# Minibinder variants against an Acinetobacter HicB-like antitoxin

A phenylalanine on a β-strand sat at the centre of the binding site on the target, a HicB-like antitoxin domain-containing protein from Acinetobacter. The binder was a 94-residue minibinder. All structures and binding changes described here were computed, and none was measured at the bench.

Target sequence: MLKMNLIYPVIKRKEHGTLSFHSKDFNLHVEAESVPEGIRKIKDQMVLKITEIAKSGNPLPDPDLELDEPGVIFIEIDSSLAKYRVERVNMTIPVNQLKWMDDRSLNKSNYVSELIWEDMKRQTQIK

Starting binder sequence: SEELEERAREAARRLIRRIVRLYRIRQPFPSGAEIAELERAQAIQEIAIRLLQALDAEEDIEEPLERLREVSGGGDEEVDEVRELFERVARARQ

Predicted complex (target, then binder):
């Protein structure tokens, strides 16, 4: 099976000194001080959206290839994100933290995964 | 020149769009020959995306342009057009 990256258009605009990036397909908008920063920011938000859609089992939007706006650029995203796969990893965690989870009958893998997901969302959100 | 840079952007956009459409037509079961063609197209698409981004970021385009030269030569007129236009952009910036 040929592995292909996901490609989505993004509209870059600069109005009144404000540099902005808009993803029509995902309805996302970021502002940035430079083009590299803006690309990183919009790509991070696209990755979160794609992960969320994949986790819910829904299809990703098709890219609007006919988008004919000044300032269109394209963002390449790792296609593996669309599959929402899990992998086994070995980790070393302090014993008191393991006990804390055990005392509360928490599934360790689910709990750790949820914490990481919440942190990913917090670090990529603009407030 | 702004006109030259815009021509380069449009050529890159056309090439990227064409390659995305090529993948849609050939999926999910490409033949062995189609796989090799798609792998080369993927490499070219990645380079075109980088050229377009670098042009908009006002960054040096020579590195992705050199990569494009290395994968060129397959007789693809759209690839040749992108390479030629970005070579002119690179010369104009020096």
């Amino acid at each position: 099976m040929l592995k292909m990256n996901l490609i989505y258009p993004v509209i870059k605009r600069k109005e009144h000194g404000t540099l902005s990036f808009h993803s029509k397909d995902f309805n996302l908008h970021v502002e940035a001080e430079s083009v590299p920063e803006g690309i990183r920011k919009i790509k991070d938000q696209m990755v979160l959206k794609i992960t969320e859609i994949a986790k819910s089992g829904n299809p990703l939007p098709d890219p609007d290839l006919e988008l004919d706006e000044p300032g269109v650029i394209f963002i390449e995203i790792d296609s593996s994100l669309a599959k929402y796969r899990v992998e086994r990893v070995n980790m070393t965690i302090p014993v008191n933290q393991l006990k804390w989870m055990d005392d509360r009958s928490l599934n360790k893998s689910n709990y750790v995964s949820e914490l990481i997901w919440e942190d990913m969302k917090r670090q990529t959100q603009i407030k | 020149s702004e006109e030259l840079e815009e021509r380069a952007r449009e050529a890159a956009r056309r090439l990227i769009r064409r390659i995305v459409r090529l993948y849609r037509i050939r999926q999910p079961f490409p033949s062995g020959a189609e796989i090799a063609e798609l792998e080369r197209a993927q490499a070219i698409q990645e380079i075109a995306i980088r050229l377009l981004q670098a042009l908009d970021a006002e960054e040096d385009i020579e590195e992705p342009l050199e990569r494009l030269r290395e994968v060129s030569g397959g007789g693809d007129e759209e690839v040749d057009e992108v390479r030629e236009l970005f070579e002119r952009v690179a010369r104009a910036r020096q």

In the starting model, two binder helices surrounded that phenylalanine, target F74. Helix 1 approached it with R13, I16 and R17, and helix 2 with I49, L52 and Q53. Below, target residues are labelled as such, and all others belong to the binder. Each round edited the best design so far and was compared with it.

Round 1. Variant I49A behaved in prediction as a severely compromised binder. On helix 2, I49 had rested against target I7, F74 and E76, whereas the alanine variant could not be placed reliably on the target. Cutting the side chain to a methyl group probably left a gap in the central hydrophobic patch. The starting design was kept.

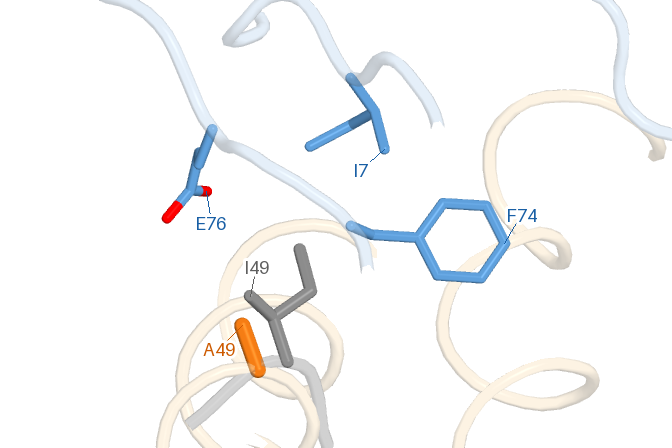
I49A laid onto the earlier pose, with the old side chain gray, the new one orange, and target I7, F74 and E76 blue. Only one of the repeated predictions is pictured each time, with dashes for its possible hydrogen bonds; the description keeps to bonds found in a majority of the models.

Round 2. The Y23L variant was expected to bind more tightly than the starting design. Y23, on helix 1, had leaned on target M4, while the leucine found no consistent partner. Nearby, R21 gained contact with target L65, and R24 formed a salt bridge with target D62. Removing the bulky ring may have let the helix settle against that target loop. Y23L was carried forward.

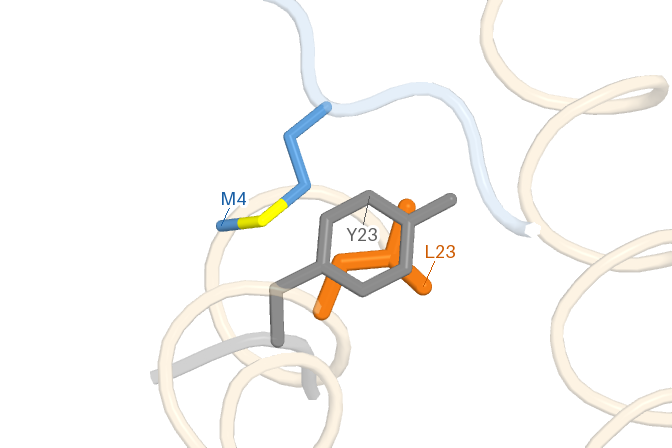
Y23L with target M4.

Round 3. I16V with A57E yielded a binder predicted to grip the target far less firmly. V16 still touched target F74, but the binder adopted a different pose, and position 57 on helix 2 left target V35 and P36 for target K14. A charged glutamate probably suited that nonpolar spot poorly, although the effects of the two edits could not be separated. Neither was kept.

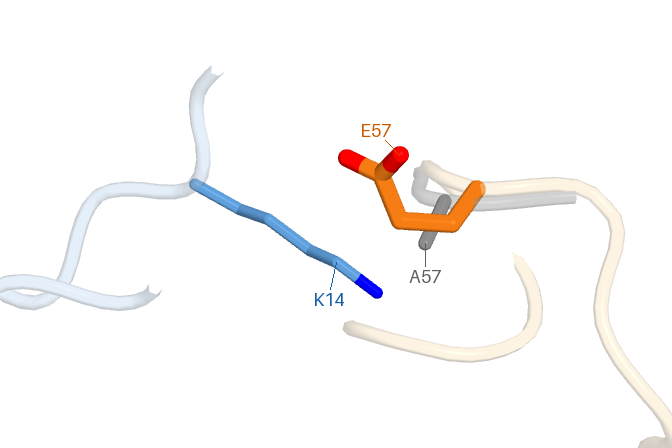
A57E with target K14, the old binder laid onto the new pose.

Round 4. R50E counted as neutral for predicted binding. Neither side chain at this helix 2 position made lasting contact with the target, which may explain why reversing the charge was tolerated. D56 lost its contact with target I73 at no evident cost. The edit was not carried forward.

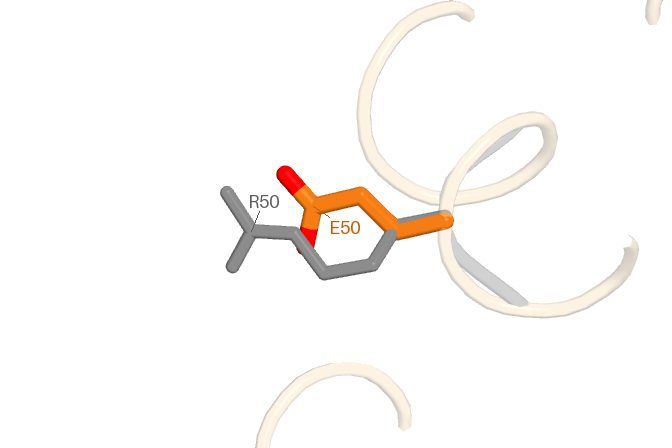
R50E, the old binder laid onto the new pose, with no target residue close enough to draw.

Round 5. The variant carrying E39F and E46L behaved as a compromised binder in the model. On helix 2, F39 kept the contact with target L2, and L46 replaced a like-charge approach to target E76 with packing. Q42 gained contacts with target M4 and N5, and R24 paired with target E66, but R13, V20 and R21 lost packing against target F74, I7 and L65, respectively. This loosening of helix 1 may have outweighed the gains. Neither edit could be blamed alone, and both were dropped.

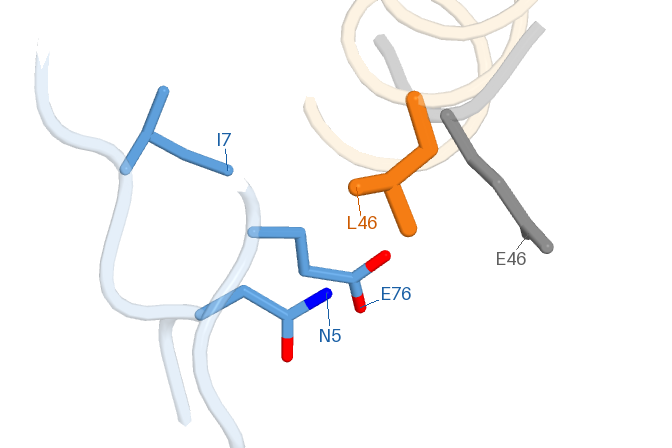
E46L with target N5, I7 and E76.

Round 6. The variant combining I16V and Q45E was expected to bind less tightly than the best design so far. V16 stayed on target F74, E45 on helix 2 stayed on target I7, and L23 picked up target M4. However, the new carboxylate lay close to target E76. Charge repulsion was a plausible cause, as was poorer filling by the shorter valine. The pair was discarded.

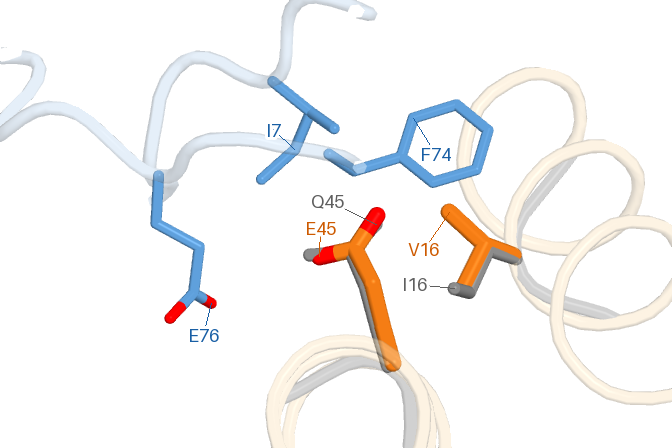
Q45E and I16V with target I7, F74 and E76.

Round 7. E46S yielded a binder predicted to grip the target more firmly. The glutamate had held a negative charge beside target E76, whereas the small, neutral serine formed a hydrogen bond to it. Trading repulsion for a polar partnership probably accounted for the gain, even though Q27 lost touch with target M4 and D56 with target I73. E46S joined Y23L in the best design so far.

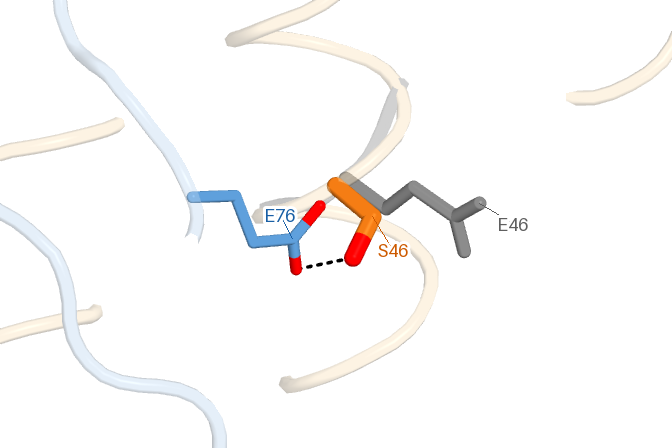
E46S with target E76.

Round 8. L52R counted as a heavy loss for predicted binding. L52, on helix 2, had nestled against target I73 and F74. The arginine still touched target F74, but left target I73 and hydrogen-bonded to the backbone of target V72. Meanwhile R13 lost both its hydrogen bond and its packing there, and R17 came off target F74. The long, charged side chain seemed to compete with helix 1 for the same strand. L52 was retained.

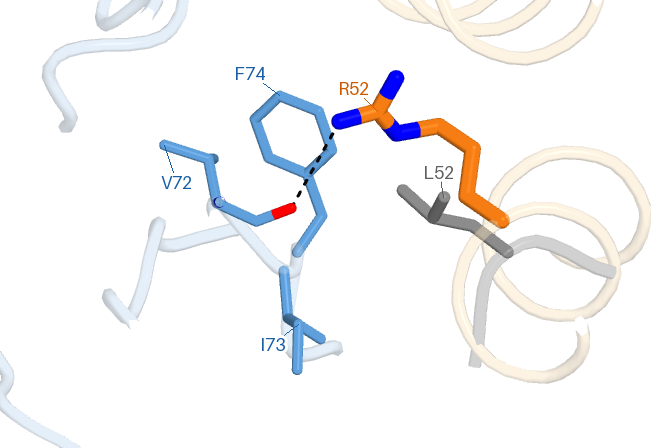
L52R with target V72, I73 and F74.

Round 9. Variant A57V was modelled as a weaker binder. Valine touched target V35 and P36 just as alanine had, and D56 added a contact with target V35, so the contacts did not explain the decline. The space against this target helix may have been too tight for a branched side chain, and valine also favors helices less than alanine does. A57 stayed.

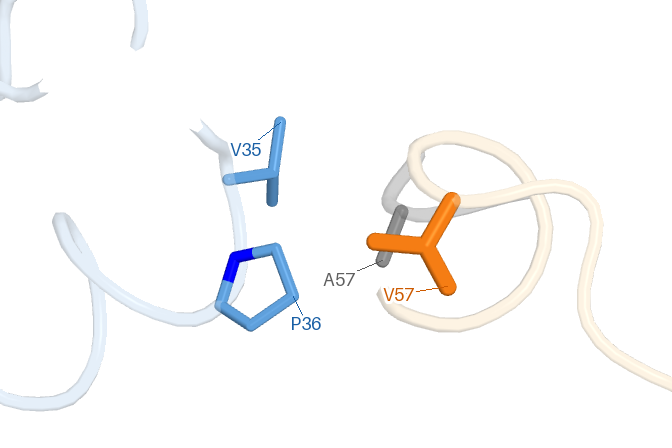
A57V with target V35 and P36.

Round 10. The I49N variant was expected to bind less tightly. Asparagine stayed against target F74 and hydrogen-bonded to its backbone, but gave up target I7. Elsewhere, Q45 gained a hydrogen bond to target E76, while D56 lost a salt bridge to target K12. The new polar contacts apparently could not replace the nonpolar bulk of isoleucine, in keeping with the larger loss for alanine. I49 was kept.

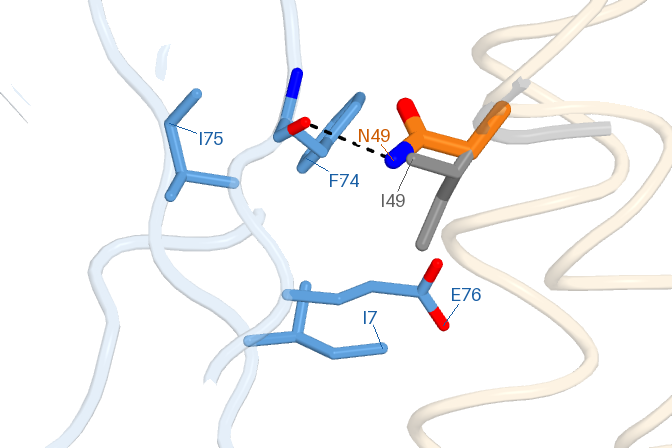
I49N with target I7, F74, I75 and E76.

Round 11. I16V with Q42K yielded a binder with a weaker predicted grip. Q42, on helix 2, had touched target L2 and M4 and hydrogen-bonded to the backbone of target K3, but lysine kept only target M4. V16 remained on target F74, while V20 lost target I7 and R21 lost target L65 and E66. With contacts lost along both helices, either edit could have been responsible. Neither was carried forward.

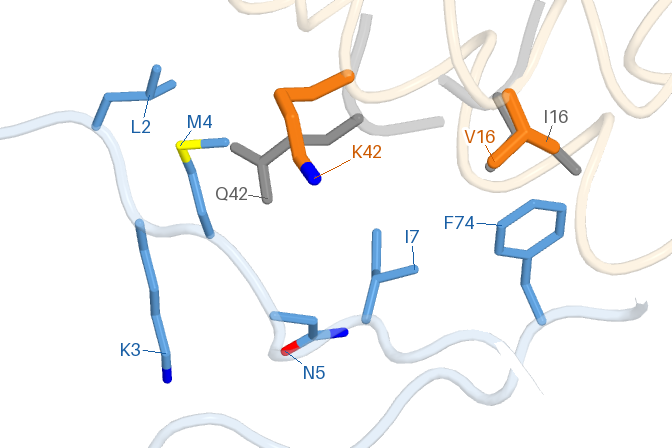
Q42K and I16V with target L2, K3, M4, N5, I7 and F74.

Round 12. S46N with Q53L amounted to a large setback for predicted binding. N46 preserved the hydrogen bond to target E76 and added packing against it. On the same helix, Q53 had touched target I39 and hydrogen-bonded to the backbone of target F74, whereas leucine reached only target I73. Losing that backbone bond, which a leucine side chain cannot make, seemed the likelier cause, though neither edit was tested alone. Both were dropped.

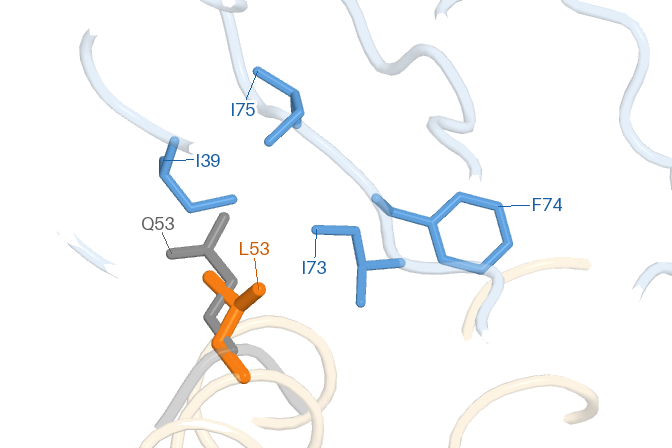
Q53L with target I39, I73, F74 and I75.

Round 13. Variant R26I behaved in prediction as a compromised binder. Position 26 on helix 1 had no persistent target contact before or after the edit. R17 gained packing on target L65, but both R13 and R17 came off target F74, and V20 came off target I7. The effect was presumably indirect, perhaps through the β-branched isoleucine disturbing the end of the helix. R26 stayed.

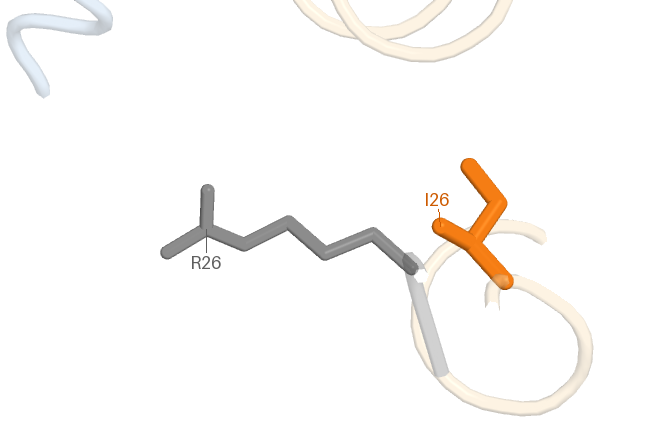
R26I, the old binder laid onto the new pose, with no target residue close enough to draw.

Round 14. The R24M variant was expected to bind about as well as the best design so far. On helix 1, arginine had lain against target D62 and formed a salt bridge with it, while methionine rested on target P63 instead. The nonpolar contact may have roughly offset the lost charge pair. The edit was not adopted.

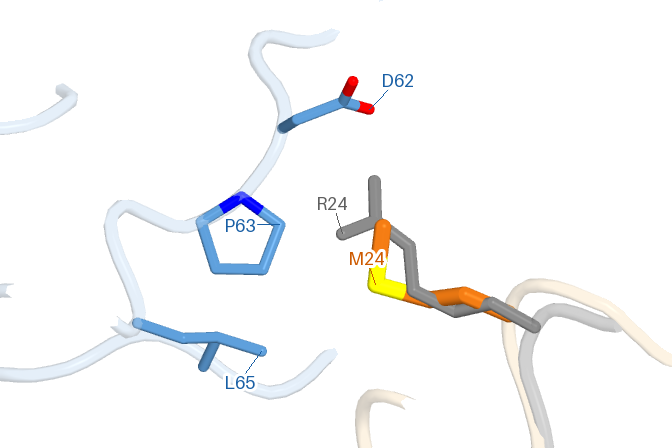
R24M with target D62, P63 and L65.

Round 15. R26A yielded a binder predicted to grip the target about as firmly as before. Like arginine, alanine made no regular contact with the target. This suggested that the decline with R26I had come from introducing isoleucine rather than from removing the positive charge. The best design so far was unchanged.

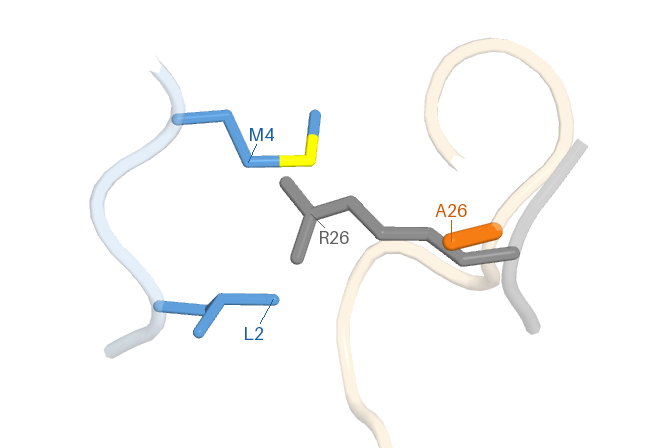
R26A with target L2 and M4.

Round 16. L38Y with L52F counted as a major loss for predicted binding. On helix 2, Y38 touched target L2 as leucine had. F52 kept target I73 but lost target F74, and R13 no longer lay against target V72. A like-charge approach between E10 and target D68 also disappeared. The rigid ring at position 52 may have fitted the central patch poorly, but a contribution from Y38 could not be excluded. Neither edit was kept.

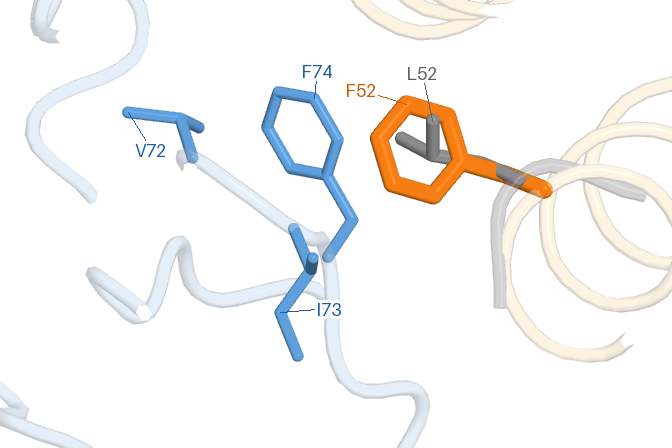
L52F with target V72, I73 and F74.

Round 17. The variant carrying I25E and Q45A behaved as an improved binder in the model. Position 25 on helix 1 had no consistent target partner with either side chain. Q45 had rested on target I7, which alanine only grazed, and Q27 in the binder's loop regained target M4. The contacts gave no clear explanation, although the helix-favoring alanine or a more polar surface at position 25 might have helped. Both edits were carried forward, with the credit unassigned.

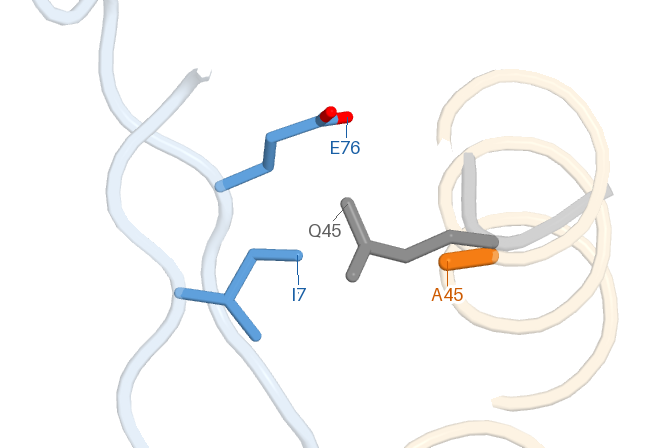
Q45A with target I7 and E76.

The best design overall came from round 17 and carried Y23L, I25E, Q45A and E46S. It was predicted to bind far better than the starting design, and its interface was modelled with confidence.

Final binder sequence: SEELEERAREAARRLIRRIVRLLRERQPFPSGAEIAELERAQAIASIAIRLLQALDAEEDIEEPLERLREVSGGGDEEVDEVRELFERVARARQ

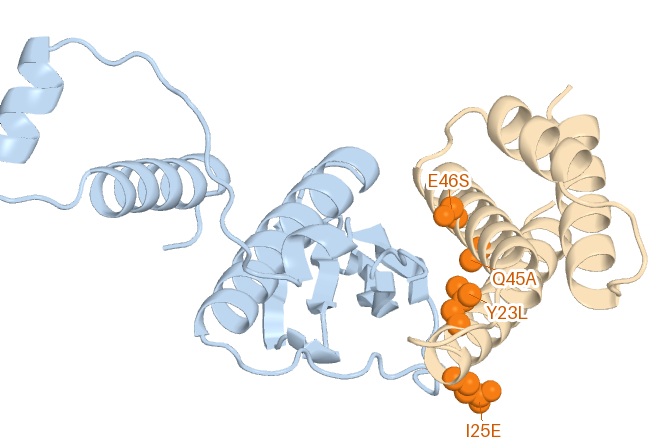
The final complex, with the target pale blue, the binder pale orange, and side chains that differ from the start as orange spheres.

Taken together, the predictions favored aliphatic packing around target F74 and I7, supplied by I49 and L52 alongside I16 and V20. Alanine or asparagine at 49 and arginine at 52 were unfavorable. Every variant containing I16V or L52F also declined, although neither edit was isolated. Around this core, the favored design held the target backbone through hydrogen bonds from R13, R17 and Q53.

Near target E76, the predictions favored a neutral hydrogen-bonding side chain at 46 and the avoidance of acids at 45 and 46. They also preferred leucine to tyrosine at 23, and a small alanine at 57 against target V35 and P36. Methionine at 24, alanine at 26 and glutamate at 50 were tolerated, but isoleucine at 26 lowered predicted binding even without a lasting target contact of its own.